# Mutational analysis of a nanobody against a Methylococcaceae methyltransferase

The target is methylated-DNA--[protein]-cysteine S-methyltransferase from Methylococcaceae.

Target sequence: MPFIIQWVDNVSGAEELISFNTPVGRLLLSIRQDVITKADWVQEHGEEPSCDHQIKRYLAQYWTNPDIAIPVSLLRQGSAYRHTVWNALCQIPVGETVSYSVLAQKITSAARAVGNACRDNPYPLFIPCHRVVSASGIGGYCGQTEGYFMQVKHQLLAFEAAFKK

Starting nanobody, numbered sequentially along the chain: QVQLQESGGGLVQAGDSLRLSCAASGRIDDFVLLGWFRQAPGKEREFVAASGLYTTAADSVKGRFTISRNNAKNTVYLQMNSLKPEDTAVYYCVATQVITNRGSGTFKIDVYWGQGTQVTVSS

Structure prediction before any mutation:
Amino acid sequence: MPFIIQWVDNVSGAEELISFNTPVGRLLLSIRQDVITKADWVQEHGEEPSCDHQIKRYLAQYWTNPDIAIPVSLLRQGSAYRHTVWNALCQIPVGETVSYSVLAQKITSAARAVGNACRDNPYPLFIPCHRVVSASGIGGYCGQTEGYFMQVKHQLLAFEAAFKK
Amino acid sequence: QVQLQESGGGLVQAGDSLRLSCAASGRIDDFVLLGWFRQAPGKEREFVAASGLYTTAADSVKGRFTISRNNAKNTVYLQMNSLKPEDTAVYYCVATQVITNRGSGTFKIDVYWGQGTQVTVSS
């Protein structure tokens, strides 16, 4: 139950970009009026922003204990099918993984279609597509099967596994 | 397979410093995450600090505790400064390894815990 997603249908106002380091990578958030409109893992090394944004404080709880319920507002986007997959992803507990085929079975779908919905996830971390793996290995992450995003997936799974009892 | 052994705990006064060490039986370069947890009597085990791509520490110890590592000695450290009675706990070293074998298709996440070292901070 780590992130409690509240889907918001419309937001206005200026886009604000914030980024900060986490134990597993650097996270970039696009925000309008406290609603996250996109999340990305980025490779750029940067200083922590001096601004004490409320979302940064809420996210710090995740890195202390990812089982704490953390409310987060995300801009609704994506098809009804993608939301079916993303909701199923959100039911995977911290420290656990499921295969693409098992997840597809749960929602009466196919593994390839589940994989596409995971690849197109605009909110990595918050929608836990890192917890889906292939039958033959760790699978891809954020559209890659090697490189920085795979390093982030490895570290995120490793971090979460330490909290499993 | 991999064994972790903590050392450096003991009884100290509030305000003192201690340095915990965690020696690994294997190469710590092979671990994706190295960290420390603690458990006080009657409480659940809680996160203290971790070393991954970046280091992080729990808010309760931020600025006082620092995690570091020496890969040549296969050792991770926790430097604890300005100790408080509420830091009294058994401190556990943790190491996490993600194993992927492309030939066989094997994937697993191994988590290794040390046996713990007692830190007692008297007022």
């Amino acid at each position: 139950m780590p992130f409690i997603i509240q889907w918001v249908d419309n937001v206005s106002g200026a886009e604000e970009l914030i980024s900060f380091n986490t134990p597993v990578g650097r996270l970039l958030l696009s925000i309008r009026q406290d609603v996250i409109t996109k999340a990305d893992w980025v490779q750029e090394h940067g200083e922590e922003p001096s601004c004490d944004h409320q979302i940064k404080r809420y996210l710090a709880q995740y890195w202390t204990n990812p089982d704490i319920a953390i409310p987060v507002s995300l801009l609704r986007q994506g098809s009804a099918y993608r939301h079916t997959v993303w909701n199923a992803l959100c039911q995977i507990p911290v420290g656990e993984t499921v295969s693409y085929s098992v997840l597809a079975q749960k929602i009466t779908s196919a593994a390839r279609a589940v994989g596409n919905a995971c690849r197109d996830n605009p909110y990595p971390l918050f929608i836990p597509c890192h917890r889906v793996v292939s039958a033959s290995g760790i699978g891809g992450y954020c559209g890659q099967t090697e490189g920085y995003f795979m390093q982030v997936k490895h570290q995120l799974l490793a971090f979460e596994a330490a909290f499993k009892k | 397979q991999v064994q972790l052994q903590e050392s450096g705990g003991g009884l100290v006064q509030a305000g003192d410093s201690l340095r915990l060490s965690c020696a690994a039986s294997g190469r710590i370069d092979d671990f994706v995450l190295l960290g420390w947890f603690r458990q006080a009597p009657g409480k659940e085990r809680e996160f203290v600090a971790a070393s991954g791509l970046y280091t992080t520490a729990a808010d309760s110890v931020k600025g006082r505790f620092t995690i570091s590592r020496n890969n040549a000695k296969n050792t991770v450290y926790l430097q604890m400064n300005s100790l408080k009675p509420e830091d009294t706990a058994v401190y556990y070293c943790v190491a996490t390894q993600v194993i992927t074998n492309r030939g066989s298709g094997t994937f697993k996440i191994d988590v290794y815990w040390g046996q713990g070292t007692q830190v007692t901070v008297s007022s």

Every structure described here is predicted, and every change in binding is a computational model's judgment of those structures, not a measurement.

(1) The first candidate is L33W+F107N. In the starting design, which serves as the baseline, CDR1 residue Leu33 rests on the target's helical Ala158 and Phe159, and CDR3 residue Phe107 covers target Val133, Gly137, Ile138 and Leu157. The pair is predicted to destabilize the complex and is dropped. Trp33 hydrogen-bonds to the backbone of target Pro23 and touches Gln155, while Asn107 reaches only target Gly137, bonding to its backbone. Two hydrogen bonds apparently do not repay the loss of two nonpolar patches, although the cost cannot be divided between the mutations.

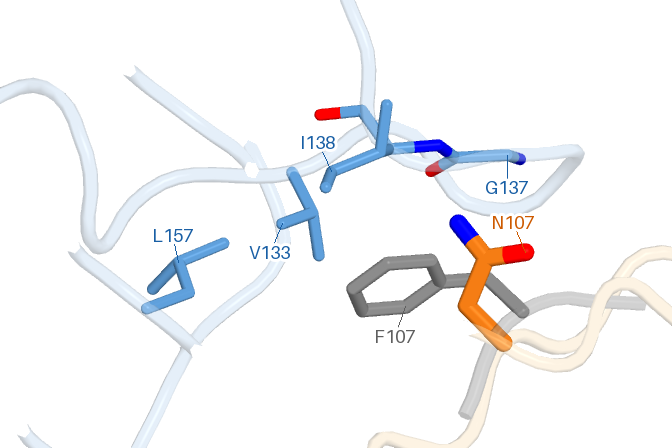
F107N beside target Val133, Gly137, Ile138 and Leu157, with the old side chain gray, the new one orange and target residues blue. Here and below, any dashes link polar atoms that lie close in one sampled model; only those that persist from model to model count as bonds in the text.

(2) L33F puts an aromatic ring in place of the leucine that touches target Ala158 and Phe159. By the model, this candidate is about as likely to bind as the baseline, which stays in place. Phe33 keeps both partners, and binder Tyr54 gains a contact with target His45. The ring seems to do the same nonpolar job as leucine.

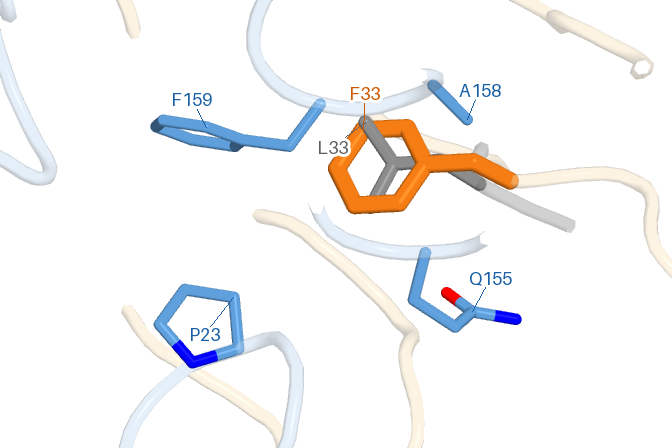
L33F with target Pro23, Gln155, Ala158 and Phe159.

(3) L33A shortens the same leucine, the partner of target Ala158 and Phe159, to a methyl group. The model finds binding less likely, and Leu33 is retained. No reliable pose emerges, so the new contacts are unknown. Alanine is probably too short to fill a space that leucine and phenylalanine both span.

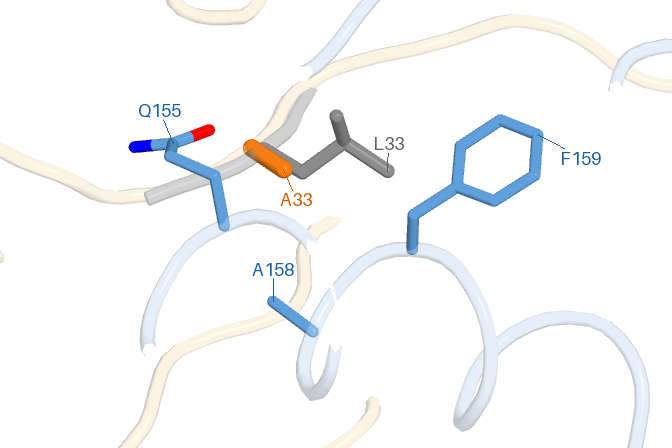
L33A with target Gln155, Ala158 and Phe159.

(4) L53Y alters CDR2, where Leu53 lies against target Val24, Gln151 and Gln155 and uses its backbone to hydrogen-bond with Pro23 and Gln155. The predicted stability of the complex is essentially unchanged, and the mutation is not adopted. Tyr53 preserves both bonds and adds target Gly25 and Tyr148 while giving up the packing against Gln155. Binder Tyr54 also bonds to the backbone of target Glu44. Covering more surface from position 53 appears to bring little by itself.

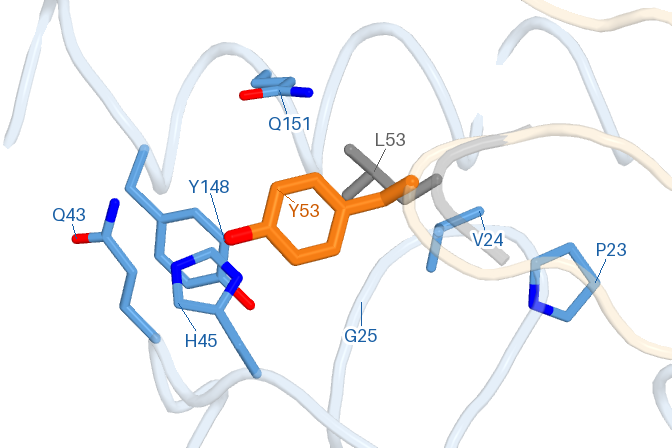
L53Y among target Pro23, Val24, Gly25, Tyr148 and Gln151.

(5) V111Y replaces a CDR3 valine that sits on Ala161 in the target helix. This candidate is less likely to bind, by the model, and is set aside. Tyr111 only grazes target Ala161 and Lys164. Binder Phe31 gains target Gln151, but binder Val32 loses His154, Gln155 and Ala158. The larger ring may fit poorly where the nanobody lies close to the helix.

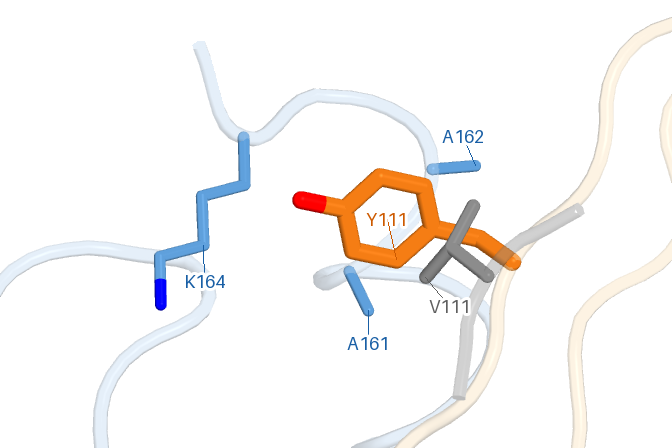
V111Y near target Ala161, Ala162 and Lys164.

(6) G52D+L53F changes adjacent CDR2 residues. Gly52 has only slight contact with target Pro23 and Gln155, whereas Leu53 bonds to both and also touches Val24 and Gln151. The model predicts strong destabilization, so the baseline stands. The candidate cannot be placed on the target with confidence. Since tyrosine is tolerated at position 53, suspicion falls on Asp52, which adds charge and restricts the backbone, but neither mutation is tested alone.

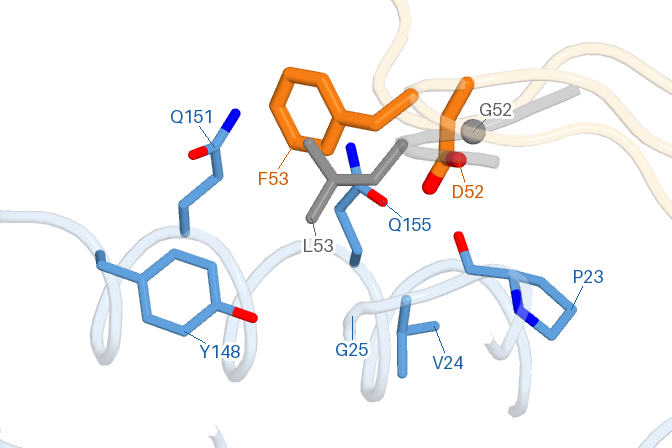
G52D+L53F laid onto the baseline pose, with target Pro23, Val24, Gln151 and Gln155.

(7) Y54A+V98W removes a CDR2 ring that lies over target Asn21, Thr22 and Gly25, and enlarges a CDR3 valine that touches target His154. Together the mutations make binding less likely in the model, and both are discarded. The pose is too uncertain to supply contacts. Lost packing at position 54, crowding at position 98, or both could be responsible.

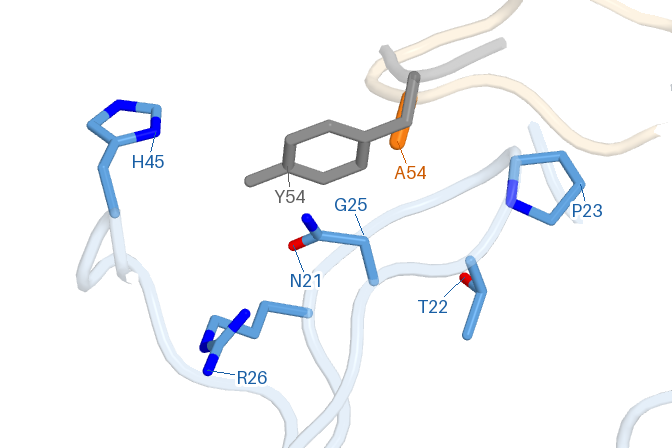
Y54A with target Asn21, Thr22, Pro23 and Gly25.

(8) D59H exchanges a CDR2 aspartate that just brushes target Thr64. The modelled likelihood of binding stays about level, and Asp59 remains. His59 makes only marginal contact with target Arg57. Binder Leu53 and Thr56 gain contacts, while Leu53 loses its backbone bond to target Pro23 and binder Phe47 leaves target Phe163. These shifts may offset one another, and position 59 itself looks peripheral.

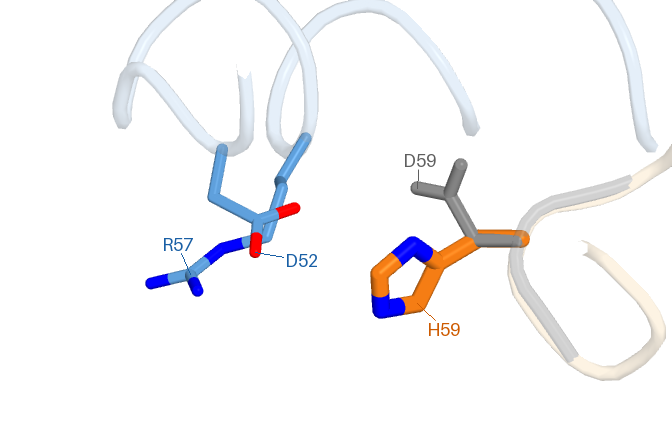
D59H with target Asp52 and Arg57, the baseline binder laid onto the candidate's pose.

(9) L53S+Y54R replaces the leucine against target Val24, Gln151 and Gln155 and the tyrosine over target Asn21, Thr22 and Gly25. The combination is predicted to stabilize the complex and becomes the baseline. Ser53 keeps the backbone bond to target Pro23 and adds hydrogen bonds to the backbones of Val24 and Gly25. Arg54 bonds to target Asn21 and, backbone to backbone, to Pro23, although it lies near the like charge of Arg26. In CDR1, Phe31 engages target Gln151 and Gln155 as binder Val32 leaves the helix. The exposed backbone of this target loop plausibly suits hydrogen-bonding partners, but the credit belongs to the pair.

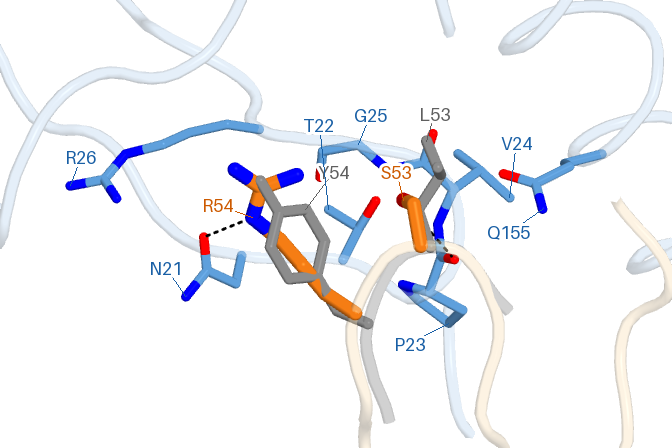
L53S+Y54R with target Asn21 through Arg26 and Gln155.

(10) T96S removes a methyl group from CDR3 residue Thr96, which hydrogen-bonds to the backbone of target Ala158 and touches Ala158 and Ala162. By the model, the candidate is more likely to bind, and Ser96 is carried forward. It retains the bond and the contact with Ala158. Binder Ile109 and Val111 gain packing against target Ala161 and Ala162, respectively, and binder Arg54 settles onto target Pro23, no longer close to Arg26. A smaller residue with the same hydroxyl may let CDR3 sit more snugly on the helix.

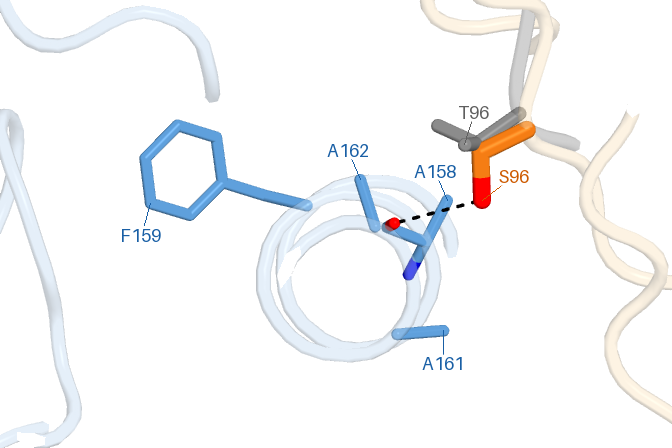
T96S beside target Ala158, Phe159, Ala161 and Ala162.

(11) V111W introduces tryptophan where the binder's valine now touches both Ala161 and Ala162 of the target. Binding becomes far less likely, according to the model, and valine stays. No dependable pose is available. As with tyrosine, the likely explanation is that the shallow alanine surface offers no pocket for a large ring.

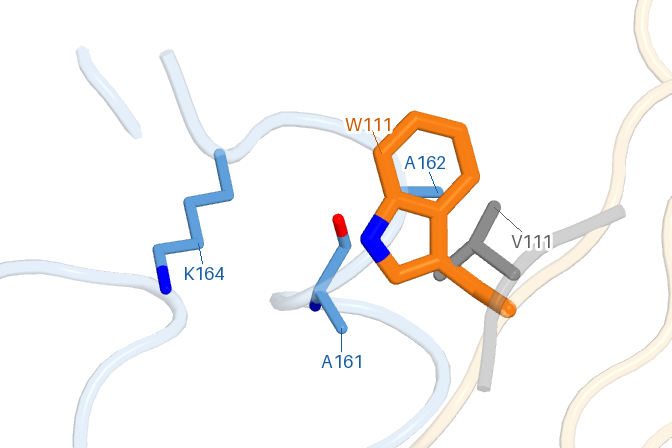
V111W near target Ala161, Ala162 and Lys164.

(12) R54H replaces the arginine that bonds to target Asn21 and Pro23 and also lies against Gly25. The mutation is predicted to destabilize the complex and is not kept. His54 touches target Asn21, Thr22 and Gly25, as the original tyrosine does, but makes neither of arginine's hydrogen bonds. The bonds from binder Ser53 to target Gly25 and from binder Phe31 to target Gln155 also disappear. A ring here seems to favor surface packing at the expense of hydrogen bonding.

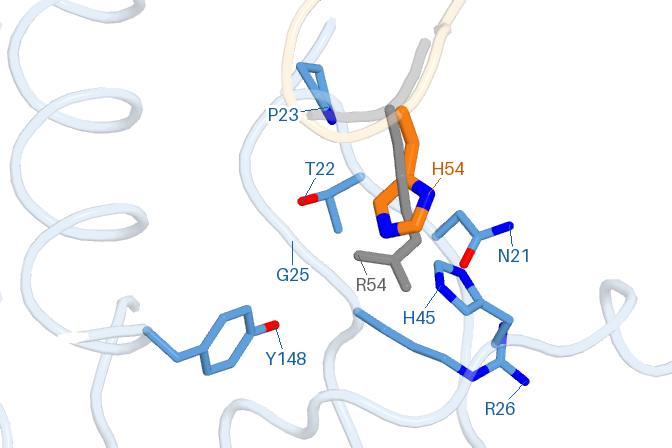
R54H with target Asn21, Thr22, Pro23, Gly25 and Arg26.

(13) L33W+V111L enlarges two binder residues facing the target helix, Leu33 on Ala158 and Phe159 and Val111 on Ala161 and Ala162. A large destabilization is predicted, leaving the baseline as it is. The model settles on no trustworthy arrangement of the complex. Crowding along the helix is a reasonable guess, and both candidates containing Trp33 fare poorly, but neither isolates that mutation.

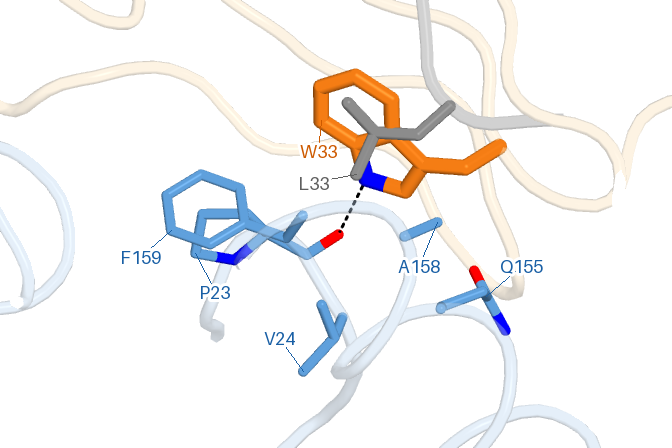
L33W with target Pro23, Val24, Gln155, Ala158 and Phe159.

(14) S96P puts proline in place of the serine that hydrogen-bonds to the backbone of target Ala158. The model rates this candidate less likely to bind, so serine is retained. Pro96 touches target Ala158 and Ala162 but has no hydrogen to donate. In CDR2, Ser53 loses its bond to target Gly25 and Arg54 its bond to target Pro23. The advantage of serine therefore seems to require its hydroxyl as well as its small size, although proline may also distort the backbone.

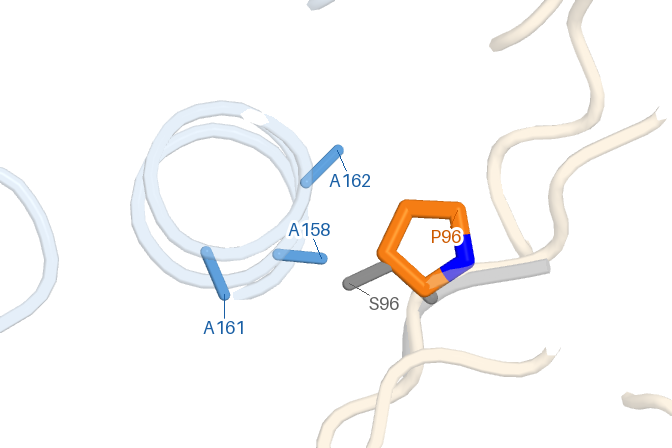
S96P beside target Ala158, Ala161 and Ala162.

(15) T55P+G105A changes two lightly engaged residues, CDR2 Thr55 near target Pro23 and CDR3 Gly105 near target Ser136 and Gly137. The predicted complex is less stable, and neither mutation is adopted. Pro55 has no persistent target contact, and Ala105 only skims target Ala135 through Gly137. Binder Arg54 loses its packing and backbone bond with target Pro23, which bonds to binder Gly52 instead. Proline may reshape CDR2, though a contribution from Ala105 cannot be excluded.

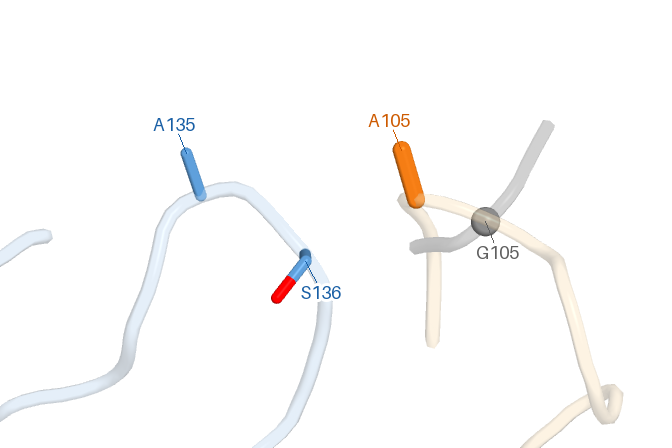
G105A near target Ala135 and Ser136.

(16) R54G removes the side chain of the arginine that bonds to target Asn21 and lies along Pro23 and Gly25. This mutation is predicted to stabilize the complex, and it joins the baseline. Gly54 keeps only the backbone bond to target Pro23. Binder Ser53 trades its bonds to target Val24 and Gly25 for packing on Val24 and a bond to Gln151. Binder Thr56 reaches target Trp63, while binder Phe31 loses its bond to target Gln155. The backbone bond, shared by arginine and glycine but absent with histidine, appears to matter more than the side chain, and glycine's flexibility may help its neighbors adjust.

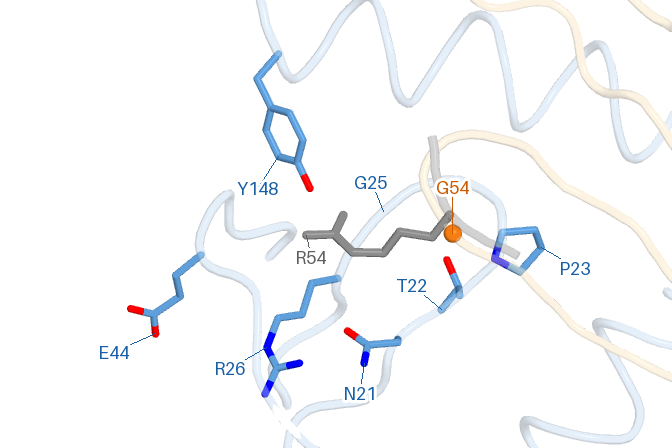
R54G with target Asn21, Thr22, Pro23, Gly25 and Arg26.

(17) V98T swaps a methyl for a hydroxyl on the CDR3 valine touching target His154. The model sees no appreciable change in the likelihood of binding, and Val98 stays. Thr98 hydrogen-bonds to target His154 and also contacts Leu157. Binder Ser53 regains its bonds to target Val24 and Gly25, but binder Leu33 loses target Gln155 and Ala158. The added bonds may merely balance the lost packing and the cost of removing water from a hydroxyl.

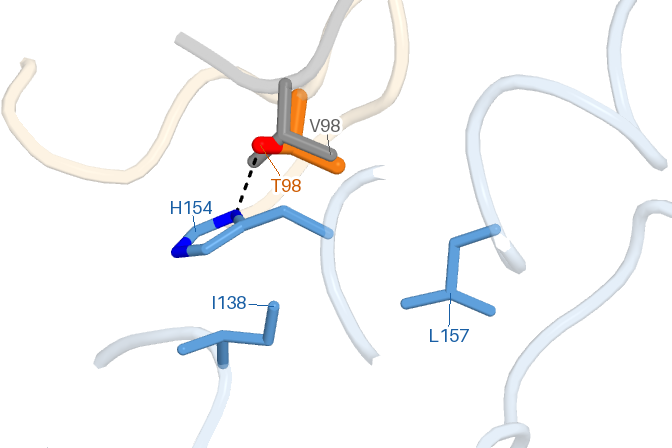
V98T with target Ile138, His154 and Leu157.

(18) I109L+V111L converts two beta-branched CDR3 residues to leucine. Ile109 rests on target Leu157 and Ala161, and Val111 on target Ala161 and Ala162. The candidate is less likely to bind, by the model, and is rejected. Leu109 keeps both partners, Leu111 keeps only Ala162, and binder Ser53 loses its bond to target Gln151. The result agrees with a size limit at position 111, but the two mutations are not separated.

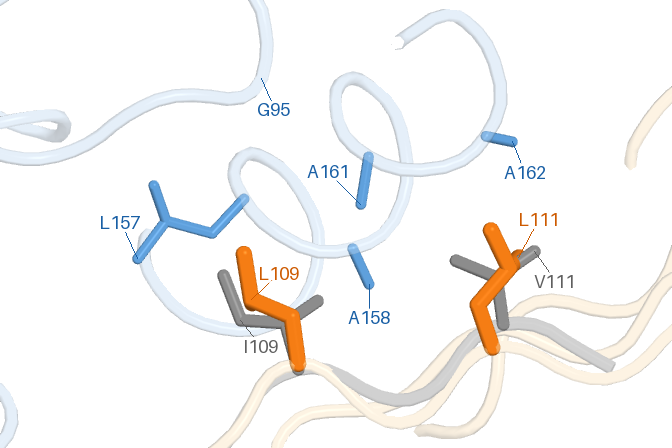
I109L+V111L with target Leu157, Ala158, Ala161 and Ala162.

The best design overall is candidate 16, which carries L53S+Y54G+T96S relative to the starting nanobody and, by the model, is far more likely to bind.

Final sequence: QVQLQESGGGLVQAGDSLRLSCAASGRIDDFVLLGWFRQAPGKEREFVAASGSGTTAADSVKGRFTISRNNAKNTVYLQMNSLKPEDTAVYYCVASQVITNRGSGTFKIDVYWGQGTQVTVSS

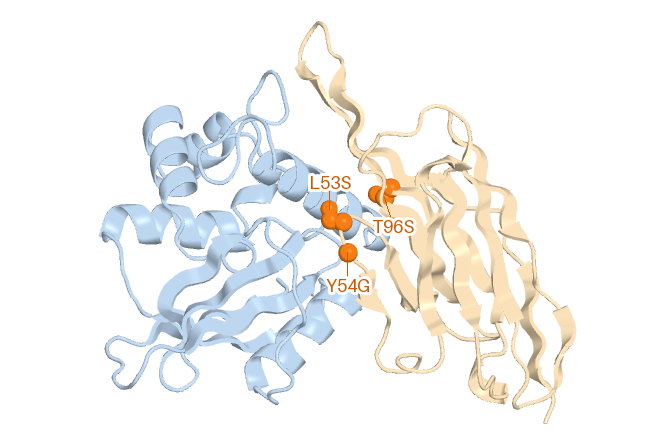
The final complex, with the target pale blue, the binder pale orange and the side chains that differ from the start as orange spheres.

The predictions favor a binder that lays nonpolar side chains along the target helix from Gln151 to Phe163. Binder Phe31, Leu33, Val98, Ile109 and Val111 do this together with framework Phe37 and Phe47, while Phe107 covers the neighboring target patch at Val133, Gly137 and Ile138. Position 33 accepts leucine or phenylalanine, position 98 accepts valine or threonine, and position 111 does best with valine. At position 96, the preference is for a small hydroxyl residue that bonds to the backbone of target Ala158.

At the target loop around Pro23, the predictions favor small CDR2 residues that pair backbone to backbone, namely Ser53, which also bonds to target Gln151 and Gln155, and a flexible Gly54. They argue against alanine at binder position 33, histidine at 54, proline at 96 and aromatic rings at 111. Binder Trp33, Asp52, Pro55, Trp98, Asn107 and Leu111 also warrant caution, although each is seen only alongside another mutation.